# Antibody mutations against a bacterial cysteine-rich small domain

The site on this bacterial cysteine-rich small domain-containing protein posed a mixed chemical problem. Acidic side chains and glutamines, which need polar partners when buried, lay beside hydrophobic groups on a surface of helices and loops. The binder was an antibody Fv.

Target sequence: MGYETWVQEHATAHKKIIDKLLQQGYDKEQIIDYFDFENMKEKESDFCPLYAKNKKCHDMEELNCYLCSCPNFRFNDKGIKKIDNKTQFSYCSIESKDGRQGIYGEKIHQDCSGCTVPHHRAYVQKHFDLDWAKIMQVCKV

Starting heavy and light chains: VH: EVQLQQSGPELEKPGASVKISCMASGYLFDDDTINWVKQSNGKSLEWIGNIFLLKNIIRYNQKFKDKATLTVDKSSSTAYMQLKSLTSEDSAVYYCARSNHYTSGGGVLDYWGQGTSVTVSS VL: DIVMTQSPATLSVTPGDRVSLSCRASQSVGRYLHWYQQKSHESPRLLIKYATESVIPSRFSGSGSGSDFTLSINSVEPEDVGVYYCQNSVDGVLTFGSGTKLEIK

A model of the two together, with the target as the first chain:
């Protein structure tokens, strides 16, 4: 599955949850708290495949799932550019020190497995919009 | 600057209806939630309900769902509350108050109108 | 329905006193608890949101979570006279406490 297809499916799932919470009268802070890993695993088991395994995607005591895949992620499923005879498909727009450019055969992908930036509650508060897809618009290059 | 300007005092007879306006200025009106609050005896505060403008979601306190009707005219940036079948129990000061998902939080009332006094003669 | 109980109902103080106003919820409201001040002949004014987040300069602070909350004024001034309300917003229902009237002796 290409990353763009995943983004479209994730946007739909995210919006469905947001519409439900707004109907229940949730405010911004309650919406952010709802997307905490423990609550999402219990209430929204289909939102992330790791929930069924009781696994966090990152080693954090408190992990927020609102900005899952990170607004600093940049991608193009057709490739961005060639680097040393390999094709780069993604990178981090802020070059986070906890991320790296992973090499997978002839492909280069951004490896964010060590980076927790979008999962901190304070980060989510600062970059909040009700529309996840709007936040992620800049990600496709 | 955010401003909420309410309509003036009302004196009504039992059984009548009244419609209170709340005009917003100094900000973008379309993603606000406008709340209505009753203050009785100069102290007791009760939330009546609200309307979330972006999604057109109207919520009522169960106590007021058969008393109050909330509407909005987006073109004039004005919210309205109509109270029907007035009794002396409806004599109070009524406030409109704003909340916003992007600034204050949807359940946090960061700006208030000046209040509208409703007096129902016995 | 969540009941918000404030105590004391009236608090008489001397300027410069450090005071605490109590708000108790009948069930947990987490941190979705806000404080307002209403001076005579004025609309309520937001002081604290989400239990501890100050909106107004430093003399007012909030603490607590769950069902027990405190608004503290570290040095009361004459302009602080008024009624103080707590309000919760759990599940999109807004419920106010009964209020604490602050007076100067």
């Amino acid at each position: 599955m290409g990353y763009e297809t995943w983004v479209q499916e994730h946007a739909t799932a995210h919006k469905k949850i947001i519409d439900k919470l707004l109907q229940q009268g949730y405010d911004k802070e309650q919406i952010i708290d709802y997307f905490d890993f423990e609550n999402m695993k219990e209430k929204e088991s289909d939102f992330c495949p790791l929930y069924a395994k009781n696994k966090k995607c990152h080693d954090m005591e408190e992990l927020n799932c609102y900005l899952c895949s990170c607004p600093n992620f940049r991608f193009n499923d057709k490739g961005i550019k060639k680097i040393d005879n390999k094709t780069q498909f993604s990178y981090c727009s802020i070059e986070s020190k906890d991320g790296r450019q992973g090499i997978y055969g002839e492909k280069i992908h951004q490896d964010c497995s060590g980076c927790t930036v979008p999962h901190h509650r304070a980060y989510v508060q600062k970059h909040f919009d009700l529309d996840w897809a709007k936040i992620m618009q800049v990600c496709k290059v | 600057e955010v401003q909420l300007q309410q309509s003036g005092p009302e004196l009504e007879k039992p059984g009548a209806s009244v419609k209170i306006s709340c005009m917003a200025s100094g900000y973008l009106f379309d993603d606000d939630t406008i709340n209505w609050v009753k203050q009785s005896n100069g102290k007791s505060l009760e939330w009546i309900g609200n309307i979330f403008l972006l999604k057109n979601i109207i919520r009522y306190n169960q106590k007021f769902k058969d008393k109050a009707t909330l509407t909005v005219d987006k073109s004039s940036s004005t919210a309205y509350m109509q109270l029907k079948s007035l009794t002396s129990e409806d004599s109070a000061v009524y406030y409109c108050a704003r909340s916003n998902h992007y600034t204050s939080g949807g359940g946090v009332l960061d700006y208030w109108g000046q209040g509208t006094s409703v007096t129902v003669s016995s | 329905d969540i009941v918000m109980t404030q105590s004391p109902a009236t608090l008489s103080v001397t300027p410069g006193d450090r005071v605490s106003l109590s708000c108790r919820a009948s069930q947990s409201v987490g941190r979705y608890l806000h404080w307002y001040q209403q001076k005579s002949h004025e609309s309520p004014r937001l002081l604290i949101k989400y239990a501890t987040e100050s909106v107004i300069p430093s003399r007012f602070s909030g603490s607590g979570s769950g069902s027990d909350f405190t608004l503290s004024i570290n040095s009361v001034e004459p302009e602080d006279v008024g009624v103080y309300y707590c309000q919760n917003s759990v599940d999109g229902v807004l419920t106010f406490g009964s209020g604490t009237k602050l007076e100067i002796k």

All structures and outcomes below are plausible model predictions, unverified by experiment. Numbering runs sequentially along each chain; antibody residues are labelled heavy or light, and unlabelled residues belong to the target. Each variant was compared with the parent sequence, the best design up to that point.

## Variant 1

With heavy p.Leu54Gly + light p.Arg31Phe, the modelled interface deteriorated. Light Arg31, in CDR-L1, had formed salt bridges with target Glu29 and Asp33, despite the like charge of nearby Arg121. Phenylalanine cannot pair with carboxylates, a likelier liability than losing the faint contact of heavy Leu54 with Leu130. No reliable pose emerged to confirm this.

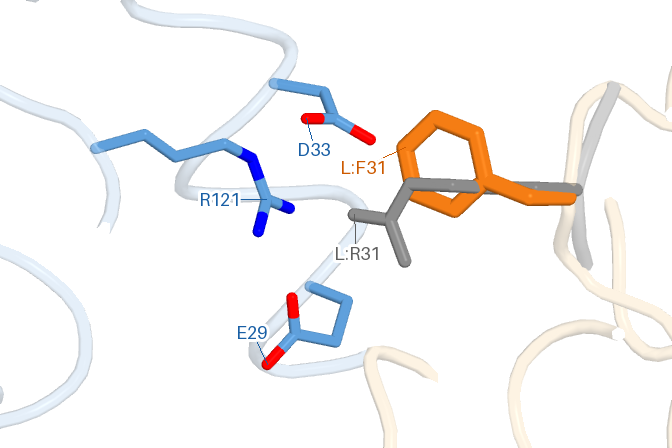
Light p.Arg31Phe overlaid on the parent pose near Glu29, Asp33 and Arg121, with the old side chain gray, the new one orange and target residues blue. Dashes in these pictures mark polar contacts in a single prediction; some don't hold up in repeat predictions, and the text doesn't count them.

## Variant 2

Heavy p.Arg59Gln + heavy p.Tyr102Trp was expected to be a weaker binder. Heavy Arg59, in CDR-H2, had hydrogen-bonded to the Gln23 backbone and rested against Gly25. Heavy Tyr102, in CDR-H3, had lain against the Phe128–Leu130 loop. The variant's placement was uncertain, but glutamine may have been too short or tryptophan too bulky.

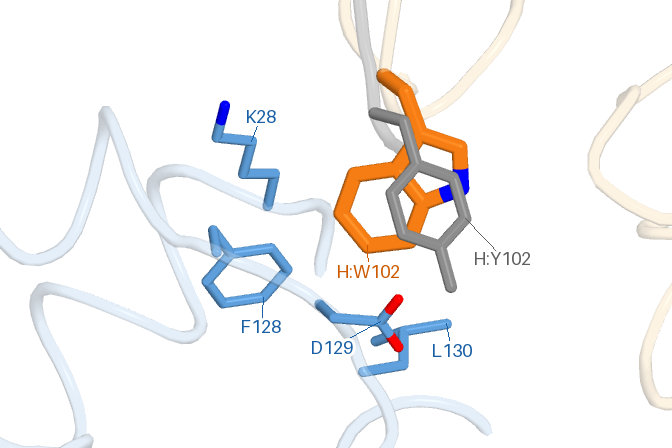
Heavy p.Tyr102Trp beside Lys28, Phe128, Asp129 and Leu130.

## Variant 3

Heavy p.Arg59Gln + light p.Gly92Asn also worsened the modelled interface, leaving no dependable pose. Light Gly92, in CDR-L3, had only grazed Gln24 and Gly25. The recurrence of heavy Gln59 suggested that arginine's bond to the target backbone mattered, though the light mutation could have contributed.

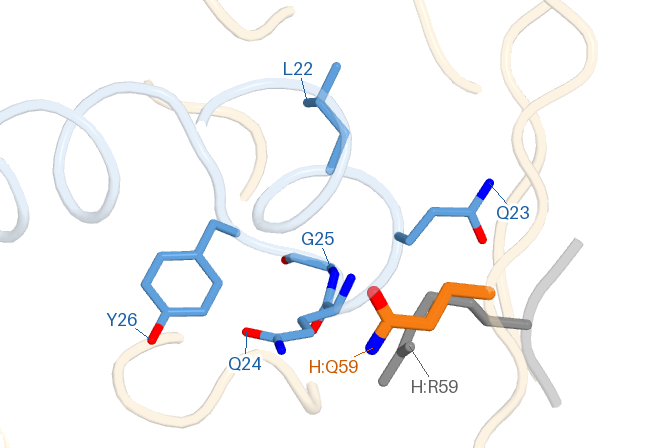
Heavy p.Arg59Gln beside the stretch from Leu22 to Tyr26.

## Variant 4

Heavy p.Gly106Asp + light p.Asp91Leu weakened predicted binding. Heavy Gly106 had skimmed Asp27 and Lys28, and light Asp91 had brushed Gln24, Gly25, Tyr26 and Gln30. Such slight contacts did not explain the result, and no trustworthy pose was obtained.

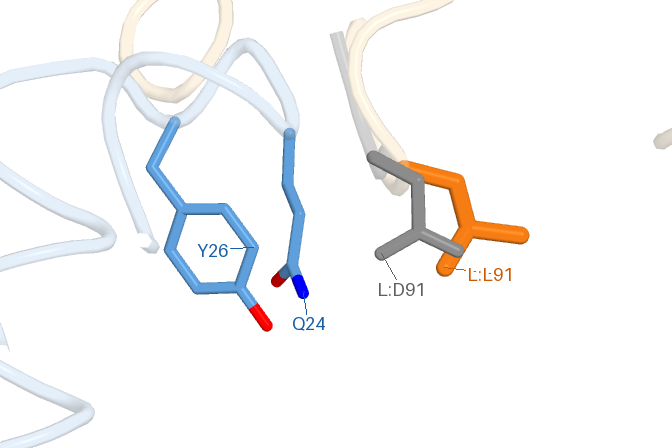
Light p.Asp91Leu overlaid on the parent pose near Gln24 and Tyr26.

## Variant 5

The modelled interface deteriorated with heavy p.Gly106Arg + light p.Tyr32Trp. Light Tyr32 had packed against Glu29 and Gln30 and hydrogen-bonded to Asp33; tryptophan lacks its hydroxyl. A positive charge at heavy 106, near Asp27, did not rescue the pair, whose binding mode remained unresolved.

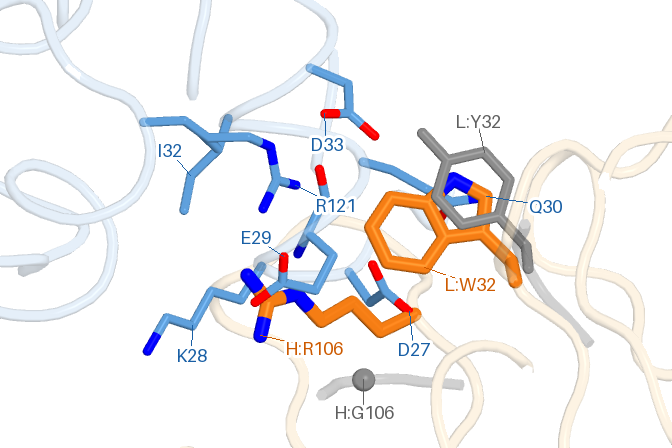
Light p.Tyr32Trp and heavy p.Gly106Arg overlaid on the parent pose near Asp27, Glu29, Gln30 and Asp33.

## Variant 6

Heavy p.Arg59Lys + heavy p.Gly105Ala gave a weaker predicted binder with no settled pose. Lysine kept the charge at heavy 59 but lacked the flat guanidinium group, which may better suit the Gln23 backbone. Alternatively, alanine may have constrained CDR-H3, where heavy Gly105 had scarcely reached Asp27.

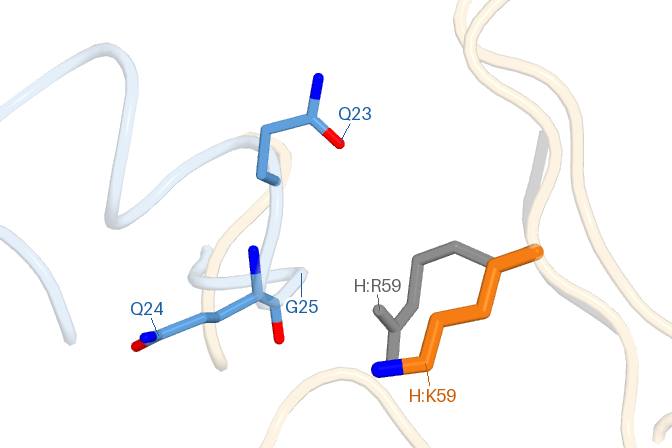
Heavy p.Arg59Lys overlaid on the parent pose near Gln23, Gln24 and Gly25.

## Variant 7

Heavy p.Lys55Asn + heavy p.Tyr102Met produced a poorer modelled interface. Heavy Lys55, although close to the like-charged Lys15, had paired with Asp19 and leaned on Leu22. Asparagine is shorter and neutral, while methionine offered no ring to the Phe128–Leu130 loop. Either could explain why the variant could not be placed reliably.

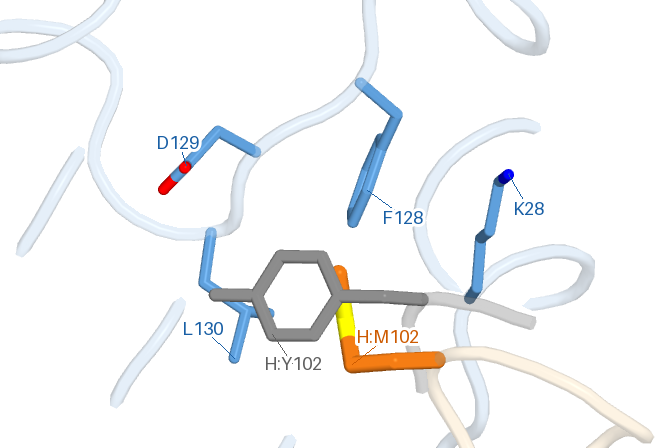
Heavy p.Tyr102Met beside Lys28, Phe128, Asp129 and Leu130.

## Variant 8

Weaker binding was expected of heavy p.Leu54Ile + light p.Tyr32Arg, and its pose was undetermined. The heavy mutation was conservative and peripheral. Arginine might have complemented Glu29 and Asp33, so the result hinted that the ring and hydroxyl of light Tyr32 mattered more than charge.

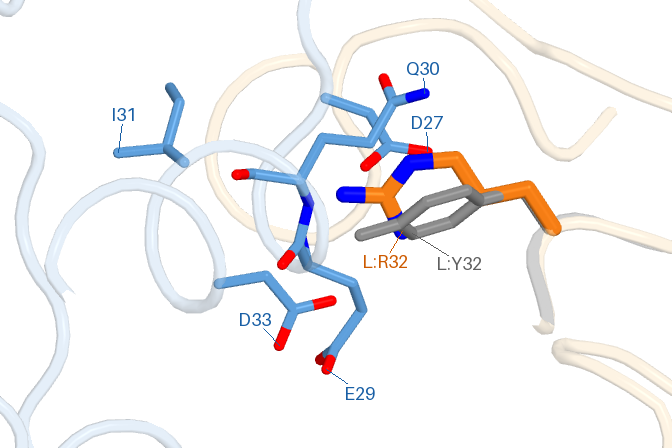
Light p.Tyr32Arg overlaid on the parent pose near Asp27, Glu29, Gln30 and Asp33.

## Variant 9

Light p.Arg31Ser + light p.Asp91Pro degraded the modelled interface. Serine could not replace the salt bridges to Glu29 and Asp33, and proline may have distorted CDR-L3. No convincing pose was found, and the starting design remained the parent sequence.

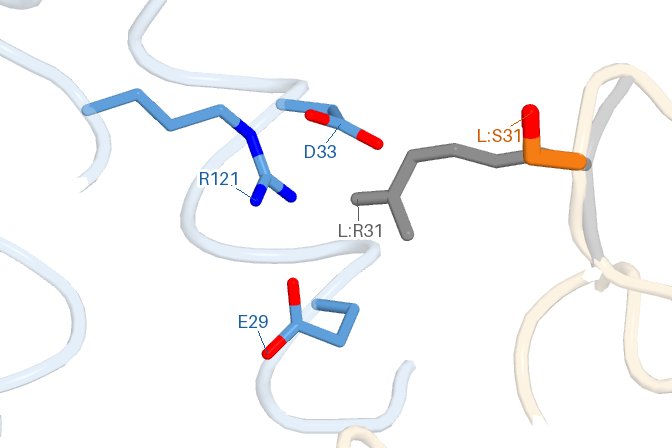
Light p.Arg31Ser overlaid on the parent pose near Glu29, Asp33 and Arg121.

## Variant 10

With heavy p.His101Phe + light p.Val90Leu, the modelled interface improved greatly. Heavy His101, in CDR-H3, had packed only against Asp27. Phenylalanine also reached Leu22, Lys28, Ile31, Phe128 and Leu130, a largely hydrophobic patch suited to a nonpolar ring. Light Leu90, like the valine before it, merely grazed Gln30, so the phenylalanine was the probable driver, although it was not tested alone.

The gain came despite losing the salt bridge from heavy Lys55 to Asp19 and the backbone hydrogen bond from heavy Gly107 to Asp27. This variant became the parent sequence.

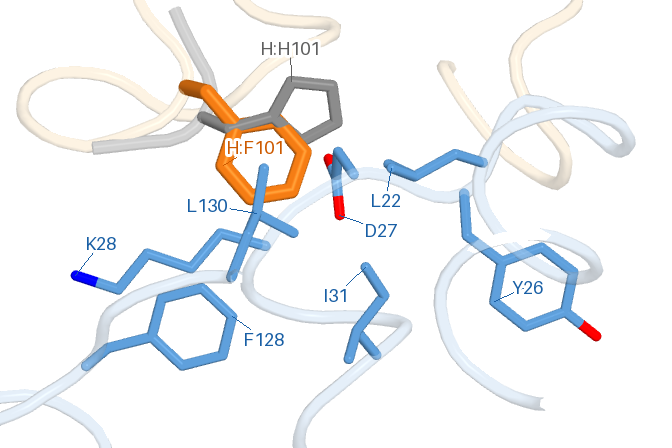
Heavy p.His101Phe among Leu22, Asp27, Lys28, Ile31, Phe128 and Leu130.

## Variant 11

Heavy p.Gly106Glu + light p.Gly30Asn was expected to be a weaker binder. Heavy Glu106 pressed against Asp27, which glycine had only skimmed, while light 30 stayed clear of the target. Heavy Lys55 regained Asp19, but light Arg31 and light Tyr32 lost their bonds to Asp33, and light Tyr50 lost its packing against Glu29. Since acidic and basic replacements both accompanied setbacks, heavy 106 may need glycine's small size or flexibility.

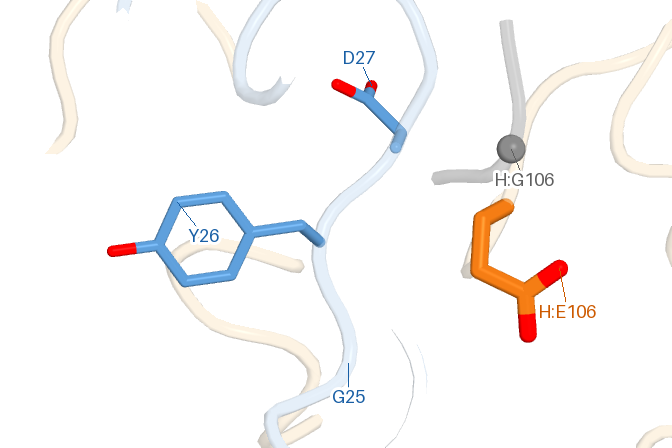
Heavy p.Gly106Glu beside Gly25, Tyr26 and Asp27.

## Variant 12

Light p.Ser89Asn + light p.Asp91Gly improved the modelled interface. In the parent sequence, light Ser89 had only brushed Asp27 and Gln30. Asparagine hydrogen-bonded to Asp27, as suits an amide facing a carboxylate, and to Gln30 through its own backbone. Light Gly91 gave up aspartate's side-chain bond to Gln30 but kept the backbone one. Heavy Arg59 also gained packing and a hydrogen bond at the Gln24 backbone. Both mutations were carried forward.

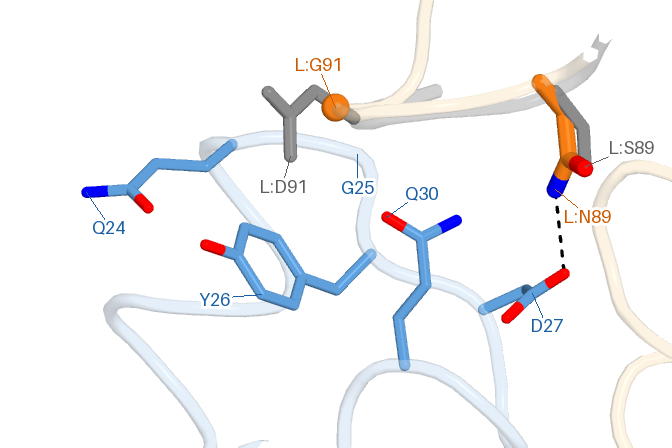
Light p.Asp91Gly and light p.Ser89Asn beside Gln24, Gly25, Tyr26, Asp27 and Gln30.

## Variant 13

Predicted binding weakened with heavy p.Lys55Gly + light p.Asn89Ser. Light Ser89 retained the backbone bond to Gln30 but lost Asp27, probably for lack of reach. Heavy Gly55 no longer touched Leu22. Heavy Phe52 also parted from Leu130, and heavy Tyr102 from Asp129, so either mutation could have been responsible.

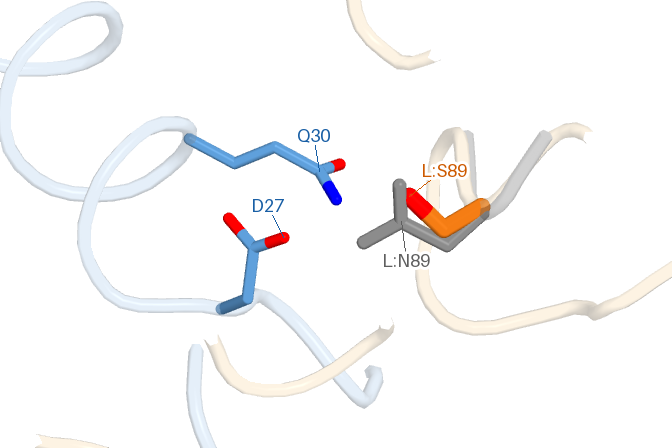
Light p.Asn89Ser beside Asp27 and Gln30.

## Variant 14

Heavy p.Gly105Tyr + light p.Arg31Trp made the modelled interface deteriorate sharply, and no credible pose remained. Tryptophan, like phenylalanine and serine, removed the charge that had paired with Glu29 and Asp33. Tyrosine may also have hindered the glycine-rich stretch of CDR-H3 near Asp27.

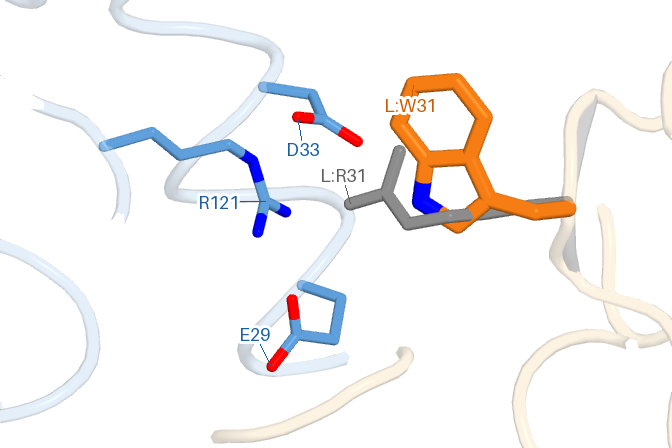
Light p.Arg31Trp overlaid on the parent pose near Glu29, Asp33 and Arg121.

## Variant 15

Heavy p.Ile57Val + heavy p.Tyr102Asn was expected to be a weaker binder. The shorter heavy Val57 kept Gln23 but lost Leu22. Heavy Tyr102 had covered the Phe128–Leu130 loop, hydrogen-bonded to the Leu130 backbone and bonded to Lys28 through its own backbone; asparagine made no lasting contact. Together with the tryptophan and methionine variants, this suggested a specific fit for tyrosine.

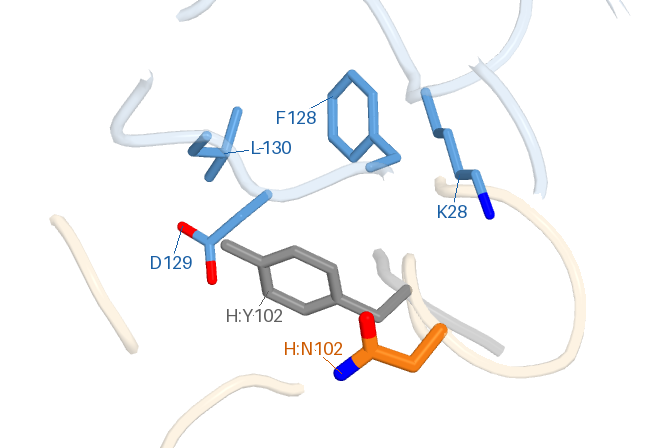
Heavy p.Tyr102Asn beside Lys28, Phe128, Asp129 and Leu130.

## Variant 16

The modelled interface improved with heavy p.Thr103Ser + light p.Gly30Asn, and both mutations were kept. Neither residue at heavy 103 engaged the target, and light Asn30 gained only a glancing contact with Asp33. The contacts did not explain the gain. Light Asn30 had also appeared in the unfavorable variant 11, so its own contribution remained unclear.

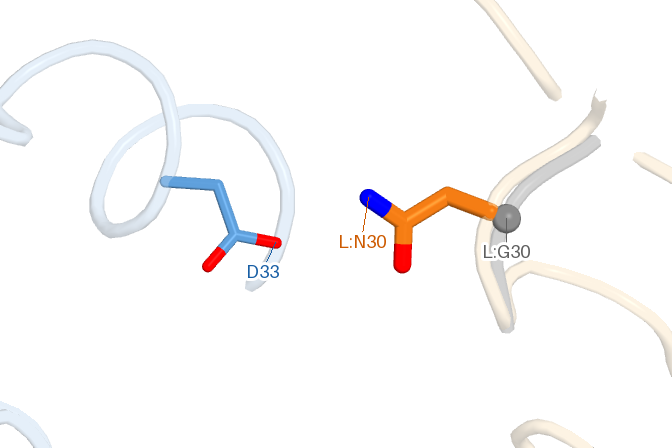
Light p.Gly30Asn beside Asp33.

## Resulting design and target preferences

Variant 16 was the best design overall, carrying heavy p.His101Phe + heavy p.Thr103Ser + light p.Gly30Asn + light p.Ser89Asn + light p.Val90Leu + light p.Asp91Gly. It was expected to be a much stronger binder than the starting design, although its interface was modelled with only moderate confidence.

Final sequences: VH: EVQLQQSGPELEKPGASVKISCMASGYLFDDDTINWVKQSNGKSLEWIGNIFLLKNIIRYNQKFKDKATLTVDKSSSTAYMQLKSLTSEDSAVYYCARSNFYSSGGGVLDYWGQGTSVTVSS VL: DIVMTQSPATLSVTPGDRVSLSCRASQSVNRYLHWYQQKSHESPRLLIKYATESVIPSRFSGSGSGSDFTLSINSVEPEDVGVYYCQNNLGGVLTFGSGTKLEIK

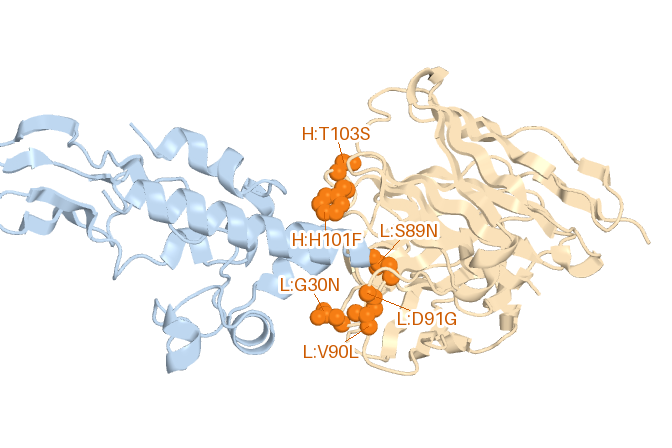
The final complex, with the target pale blue, the binder pale orange and side chains differing from the start as orange spheres.

Because mutations came in pairs, preferences at single positions were inferred. The predictions favored a nonpolar aromatic ring at heavy 101 against Leu22, Ile31, Phe128 and Leu130, with heavy Tyr102 on the adjoining loop. Heavy Phe52, heavy Lys55 and heavy Ile57 supplied further packing against Leu22, and arginine suited heavy 59, facing the Gln23 and Gln24 backbone.

On the acidic side, the models favored a positive charge at light 31 for Glu29 and Asp33, and hydrogen-bond donors from light Tyr32 to Asp33 and from light Tyr50 and light Asn89 to Asp27. Backbone bonds from light 89 and light 91 held Gln30, with glycine sufficient at the latter. The predictions disfavored neutralizing light 31, replacing heavy Arg59, heavy Tyr102 or light Tyr32, shortening heavy 55 or heavy 57, and adding side chains at heavy 105 or heavy 106.